# Substitutions in a minibinder against a flavodoxin family protein

The target is a flavodoxin family protein from Lactobacillales.

Target sequence: MNIFIFSGGDSESSKTNYYMKWLCKRLCNEGNIVFFRSLFDDILSGKLKKNRLAIENEIIGSDIVIFCCPVHLHNVSSTTKEFLDLFVEWSHTLRLTGILGVVVTVSSSNGNQSVNKYLHKVLNYFGVTVLGNLSINHTMEEEKVKNKLYDFVNLAKDLDKSQIKVEKRQDEIFLLYKEWYETNRNFTESERKSLENIGINVAKDFQELFNLNLKSYRYIKKLD

Starting binder: GYKGLPPREQVRRWLEDNGEEYITSEDDGYESPNAAEFERIVSDPKLLDAMLASDSKTKFDFFMYVGSSKELREAYRENMRKIREAQ

Predicted structure:
């Protein structure tokens, strides 16, 4: 299983980074291919633009994306927003269609719900079908947090992807973008090509688009 | 385990059993520092048409806000219809 982990902790002592590094090691030890990107290591060091293509390829090549961020004043940090903005063109091409998502938020007090909803929605605009949102508080026992994280990711890995229902928001986004595509005035040539490549012309709703872009399904088509 | 159930049912039950909220795609109450401007834009076909031609970040911020409620989504659809009819 190919898994991408974004860790939005912005300090060395971040609980966000601690849990995501632990999860990464645990999943790697089980034979998964895990791509790990840390806000502290990659973004605050000034290497985000240099690493953009590699990050993009890692995300696109993943079956599951785990997006974990700390809660700052009931919102994402400015540096997390900068990361998301780097890939904002995906919100116009649904580039990550067929990829499953997990949102994780870490707070010292509260505000998990609003950040969970925000990140869930951003991922939906990128084309990611979000399975669930996990709320972590600093006061929780670490072993219980680790078990919860690991158990949910294992549940996600074992789901029959051919039976996963997409989200209502994703169908709404698809219908709007299909209208945009047909009007031929709101997309660049590159954006239109990207939408065509994922099957916007063929699919009648987002469920069909999702099914066309499942990695196991895409792998089978590639061999033909 | 929850095996044998539809995938969404497996996830929903797991989240409930582990004290997590199952978030659905509904009105999310997302607030924007540009809310008043975006509401004016979505309600005017000429301004909406210009917004749709803007850069990716500006469009994304706009759609994050407009997608936050049923009323804003309906205003968007209605004014998009007017743009198409005027062509």
């Amino acid at each position: 299983m190919n898994i991408f982990i974004f860790s939005g902790g912005d300090s060395e002592s971040s609980k966000t980074n601690y849990y995501m590094k632990w999860l990464c090691k645990r999943l790697c030890n089980e034979g998964n291919i895990v791509f790990f990107r840390s806000l502290f290591d990659d973004i605050l060091s000034g290497k985000l633009k240099k690493n953009r293509l590699a990050i993009e390829n890692e995300i696109i090549g993943s079956d599951i994306v785990i997006f974990c961020c700390p809660v700052h004043l009931h919102n994402v940090s400015s540096t997390t927003k900068e990361f998301l903005d780097l890939f904002v063109e995906w919100s116009h091409t649904l580039r990550l269609t067929g990829i499953l998502g997990v949102v994780v938020t870490v707070s010292s007090s509260n505000g998990n719900q609003s950040v969970n909803k925000y990140l869930h929605k951003v991922l939906n605009y990128f084309g990611v079908t979000v399975l669930g949102n996990l709320s972590i508080n600093h006061t929780m026992e670490e072993e219980k947090v680790k078990n919860k994280l690991y158990d949910f990711v294992n549940l996600a890995k074992d789901l029959d992807k051919s039976q996963i229902k997409v989200e209502k928001r994703q169908d709404e986004i698809f219908l709007l973008y299909k209208e945009w595509y047909e009007t031929n005035r709101n997309f660049t040539e590159s954006e239109r090509k990207s939408l065509e490549n994922i099957g916007i012309n063929v699919a009648k709703d987002f469920q069909e688009l999702f099914n066309l872009n499942l990695k196991s399904y895409r792998y089978i088509k590639k061999l033909d | 385990g929850y095996k044998g159930l539809p995938p969404r049912e497996q996830v929903r039950r797991w989240l409930e059993d582990n004290g997590e909220e199952y978030i659905t795609s509904e009105d999310d109450g997302y607030e924007s520092p540009n809310a008043a401007e975006f509401e004016r834009i979505v309600s005017d076909p000429k301004l909406l048409d210009a917004m749709l031609a803007s850069d990716s970040k500006t469009k994304f911020d706009f759609f994050m806000y407009v997608g936050s409620s049923k009323e804003l989504r309906e205003a968007y659809r209605e004014n998009m219809r007017k743009i198409r009819e005027a062509q």

All structures and effects on binding come from computational prediction, not measurement.

## Helix 1 and the following loop

The binder mutant Q10E/E20L/D28R is predicted to weaken binding greatly, so the starting design remains the incumbent. Originally, binder Q10 rests against target L159, while in the binder loop E20 forms a salt bridge with target K148 and D28 pairs with target K121 and R169. The mutant cannot be placed reliably. Removing negative charge opposite basic residues is a plausible cause, although no substitution is isolated.

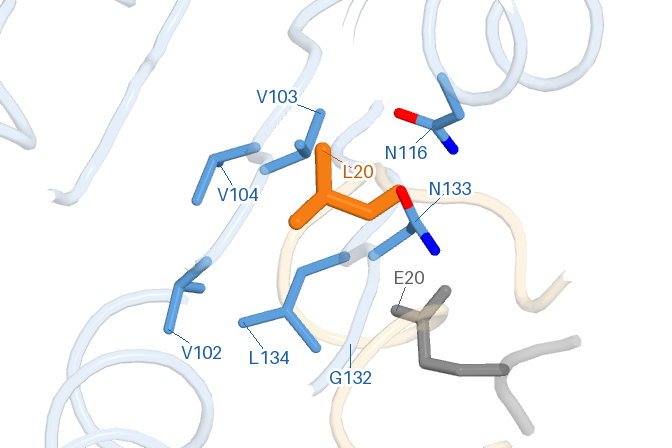
E20L overlaid on the incumbent's pose, with the old side chain gray, the new one orange and target residues, including N116, N133 and L134, blue. Dashes in these pictures mark polar contacts in a single prediction; some don't hold up in repeat predictions, and the text doesn't count them.

With I23Q/A53S/Q87W, predicted binding is improved, and this mutant becomes the incumbent. At the binder's C terminus, W87 lies against target T183 and R185, where Q87 only grazed R185, and S53 in helix 3 comes just within reach of target N186. In the loop, Q23 keeps only a trace of isoleucine's packing, at target K117. The broad tryptophan ring or the serine may offset that loss.

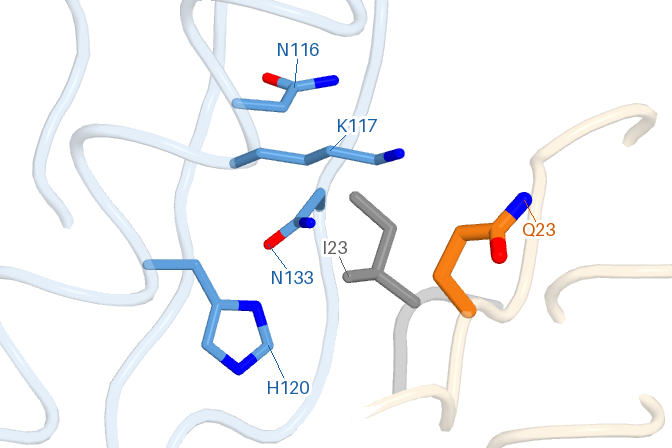
I23Q beside target N116, K117, H120 and N133.

## Helix 4 and the flanking contacts

Combining V11T, S53L and F63Y sharply reduces predicted binding. In binder helix 1, T11 retains the contact with target F152, but L53 has no stable partner. In helix 4, Y63 lies against target Y125 and W180 without the backbone hydrogen bond that F63 made to Y125. Added hydroxyls at largely nonpolar contacts may be costly, though the individual effects cannot be separated here.

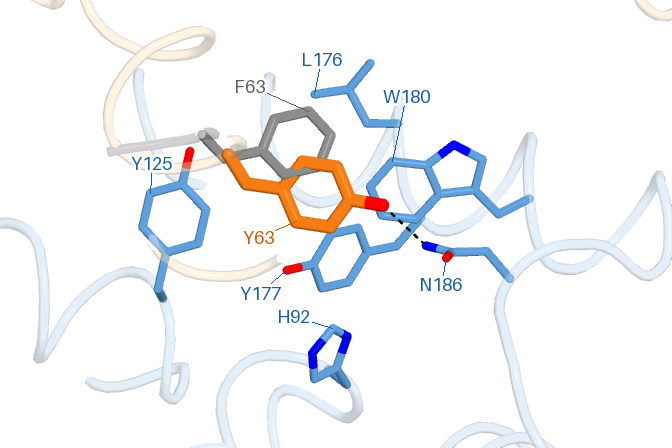
F63Y among target residues including Y125, L176, Y177 and W180.

M64R alone is predicted to weaken binding severely. Binder M64, in helix 4, nestles among target Y118, K121, V122 and Y125, whereas R64 merely brushes target E172 and the binder shifts position. A flexible, nonpolar side chain probably suits this patch better than a positive charge placed beside a lysine.

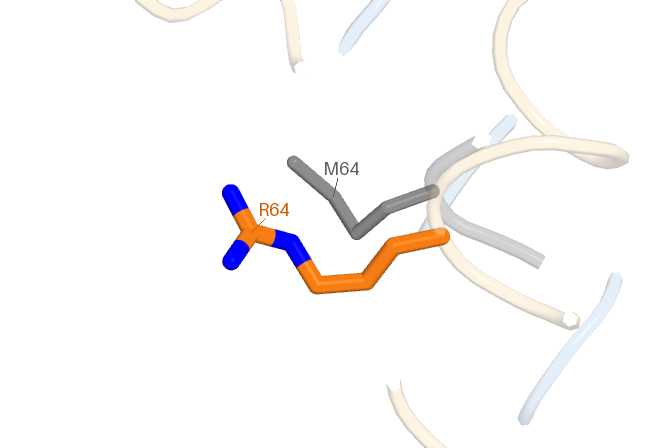
M64R, with the incumbent overlaid on the new pose and no target residue near enough to draw.

For Q23R/S56G/K57H, predicted binding is also greatly reduced. In the incumbent, binder K57 forms a salt bridge with target D85, while Q23 and S56 make only marginal contacts. No dependable arrangement emerges for the mutant. Histidine may forfeit the salt bridge, glycine may loosen helix 4, and arginine may be repelled by target K117.

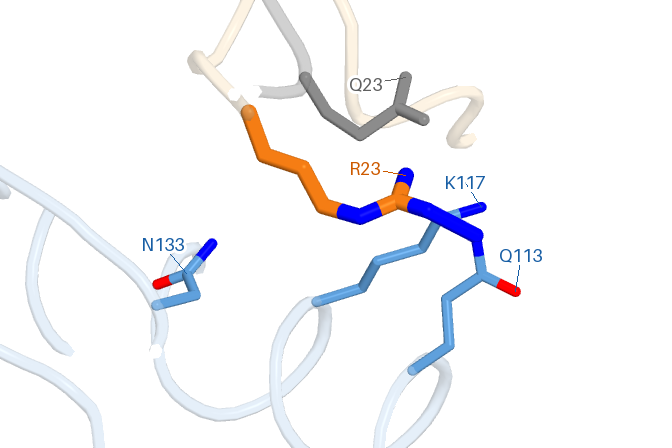
Q23R near target Q113, K117 and N133.

The mutant D28W/M64W/S68W is predicted to bind far more weakly. It removes the charge that pairs binder D28 with target K121 and introduces bulky rings at positions 64 and 68, which border the same lysine. Crowding is a reasonable inference, but the modelled complex is too uncertain to show new contacts.

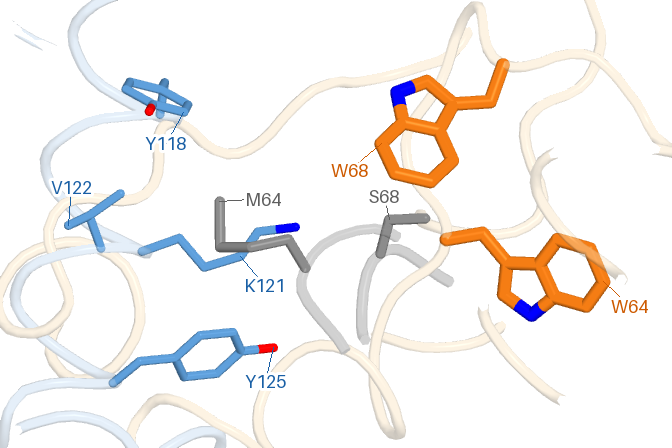
M64W and S68W overlaid on the incumbent's pose, beside target Y118, K121, V122 and Y125.

The reversion Q23I is predicted to strengthen binding and joins S53 and W87 in the incumbent. Where glutamine only skimmed target K117, isoleucine fits against target N116, K117, H120 and N133. These residues are polar, but their carbon-rich portions apparently offer a good surface for a branched hydrophobic side chain. Elsewhere, binder S56 regains its backbone hydrogen bond to target H92. The result suggests that the earlier gain came despite I23Q.

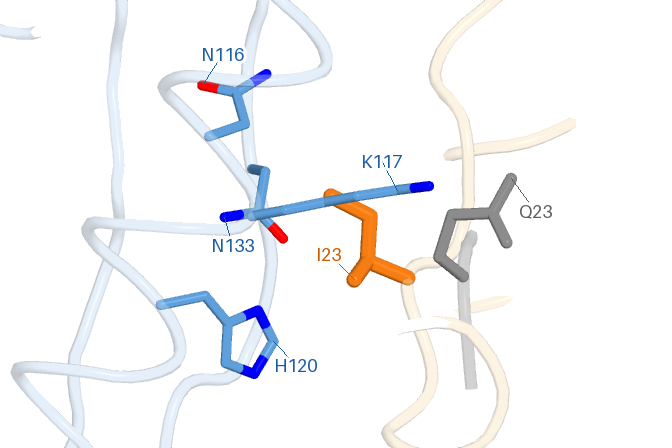
Q23I with target N116, K117, H120 and N133.

Introducing D27S, M64Y and G67S causes a large drop in predicted binding. Each new residue gains contacts: S27 with target K168, Y64 with target R169 and I173, and S67 with target E172 and I173. However, binder D28 loses its salt bridge to target R169, and binder S56 its hydrogen bond to target H92. Larger side chains on helix 4 may gain their contacts at the expense of the existing fit.

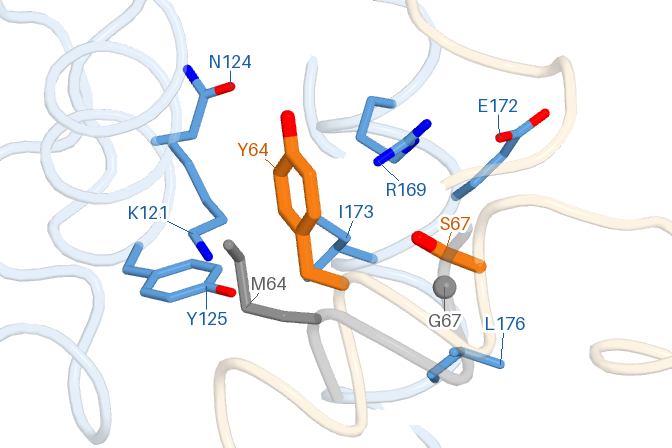
M64Y and G67S near target K121, Y125, R169, E172 and I173, with the incumbent overlaid on the new pose.

S56P is predicted to weaken binding drastically. Binder S56, in helix 4, makes a backbone hydrogen bond to target H92, and the proline mutant has no trustworthy placement. Proline lacks an amide hydrogen and restricts backbone geometry, so it may disturb this bond or the local shape of the helix.

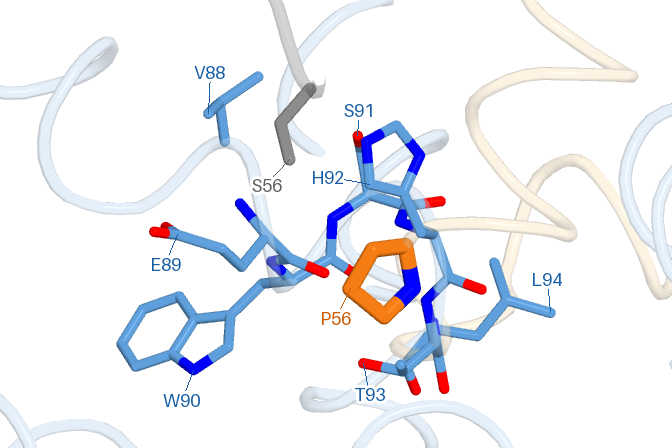
S56P overlaid on the incumbent's pose, beside the target segment from V88 to L94.

With F63Y on its own, predicted binding is strongly reduced. Binder Y63 keeps the backbone hydrogen bond to target Y125 and the contact with W180, but its packing moves from target Y177 to Y125 and L176. Binder K59 also loses its salt bridge to target E191, and binder S53 its hydrogen bond to target N186. The added hydroxyl seems to be poorly accommodated, unsettling nearby interactions.

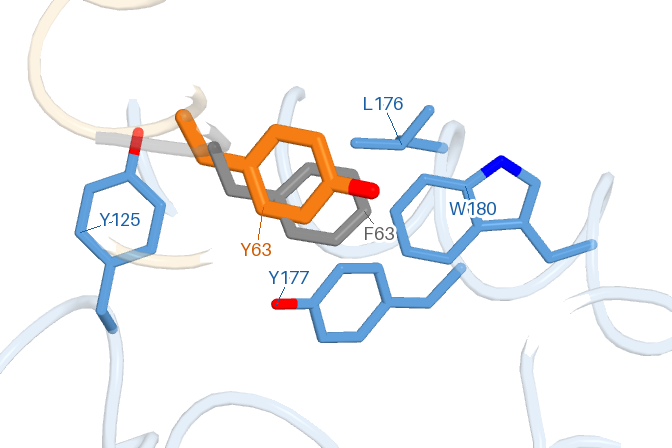
F63Y against target Y125, L176, Y177 and W180.

G29D/K59H/F63E is likewise predicted to weaken binding greatly. Binder position 29 stays at the fringe of target K121. In the incumbent, K59 lies along target H92 and W180 and pairs with E191, while F63 meets target Y177 and W180. Neither H59 nor E63 holds a steady contact, consistent with a need for lysine's reach and charge and for phenylalanine's nonpolar ring.

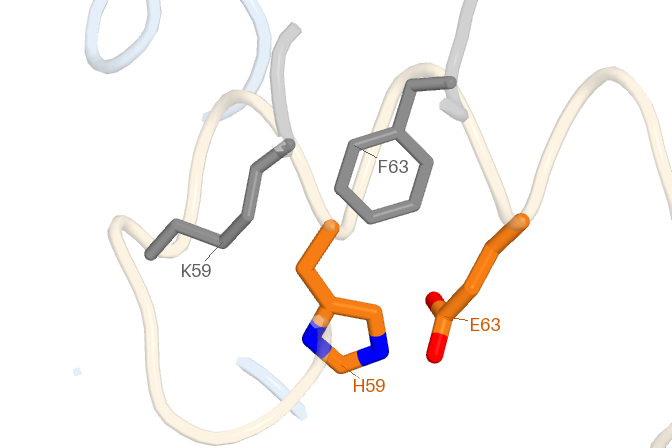
F63E and K59H, with the incumbent overlaid on the new pose and no target residue within drawing range.

## Around target K148

N18Q leaves predicted binding essentially unchanged and is not adopted. Binder N18, in helix 1, makes a backbone hydrogen bond to target K148, whereas the longer glutamine has only a glancing contact there. That bond therefore appears to contribute little.

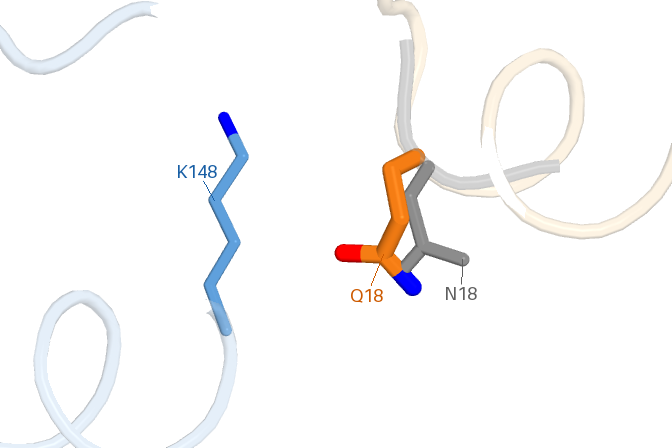
N18Q next to target K148.

Predicted binding is also about the same with E20D, and the incumbent keeps E20. The shorter aspartate preserves the salt bridge to target K148, the hydrogen bond to the backbone of target S135 and the contact with L134, although it no longer rests against S135. The shared carboxylate probably matters more than side-chain length.

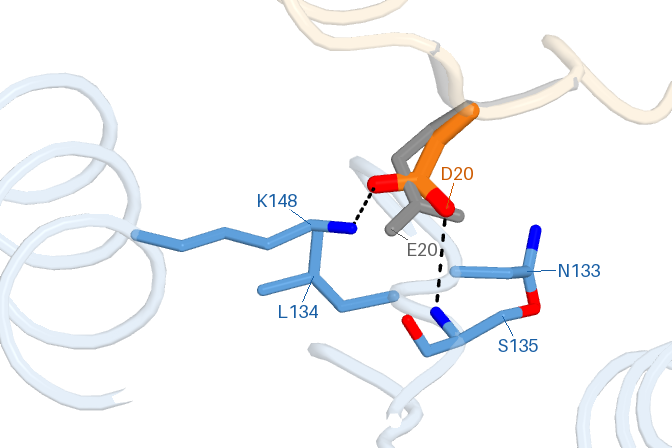
E20D with target N133, L134, S135 and K148.

## The binding faces of helices 4 and 5

K57N/F60V/F63M reduces predicted binding by a wide margin. Binder N57 loses lysine's salt bridge to target D85, and V60 fails to engage the patch of target V88, S91, V122 and Y125 that F60 covered. Binder M63 contacts target L176 instead of Y177 and W180. The replacements probably cannot cover the same surface as the rings, though the lost charge may also contribute.

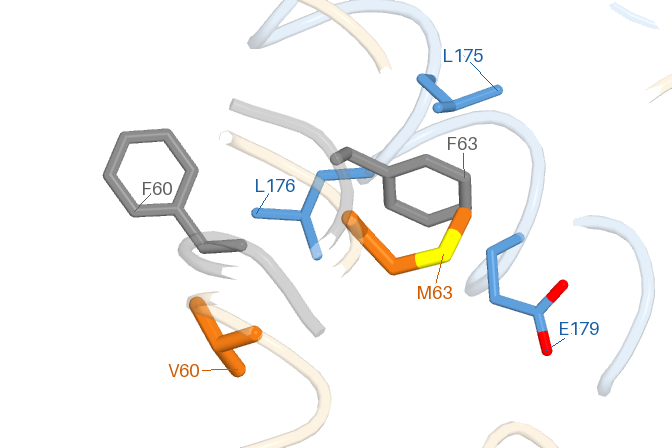
F63M and F60V with target L175, L176 and E179, the incumbent overlaid on the new pose.

R84I is predicted to weaken binding greatly. Binder R84, in helix 5, forms a salt bridge with target E179 and lies against E182 and T183. Isoleucine still touches target E179 and T183 but cannot complement this acidic surface, which likely explains part of the loss. Distant binder I23 also loses contact with target N116 and H120, a change the local contacts do not explain.

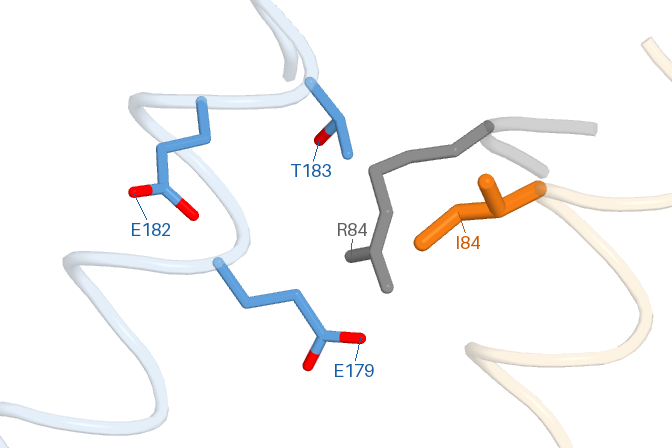
R84I facing target E179, E182 and T183.

## The whole interface

The best design is the incumbent produced by Q23I, which differs from the start only by A53S and Q87W. Its predicted binding is much stronger than the starting design's, and its interface is modelled with confidence. Binder S53 hydrogen-bonds to target N186 and binder W87 rests on target R185, but no mutant separates their contributions.

Final binder: GYKGLPPREQVRRWLEDNGEEYITSEDDGYESPNAAEFERIVSDPKLLDAMLSSDSKTKFDFFMYVGSSKELREAYRENMRKIREAW

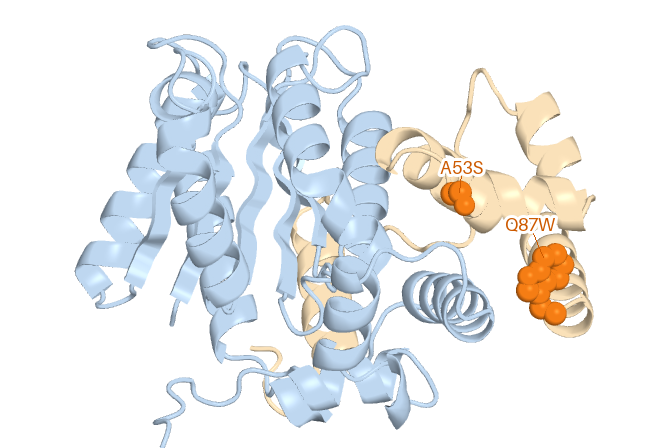
The final complex, with the target pale blue, the binder pale orange and the side chains changed by A53S and Q87W as orange spheres.

The predictions favor a binder whose helix 4 presents phenylalanines at 60 and 63 and a flexible, nonpolar methionine at 64 to the surface around target Y125 and W180. They also favor hydrophobic isoleucine at binder position 23, and a small polar serine at 53 together with tryptophan at 87. Around these, the preferred designs match the target's charges: binder K57, K59 and R84 face target D85, E191 and E179, respectively, while binder D28 faces target R169 and either acid at position 20 faces target K148.

The binder changes most clearly disfavored are proline at 56, tyrosine at 63, arginine at 64 and isoleucine at 84. With less certainty, because the evidence comes from combined substitutions, the predictions also argue against bulky aromatics at 64, removing the rings at 60 and 63, and stripping the loop of its negative charge.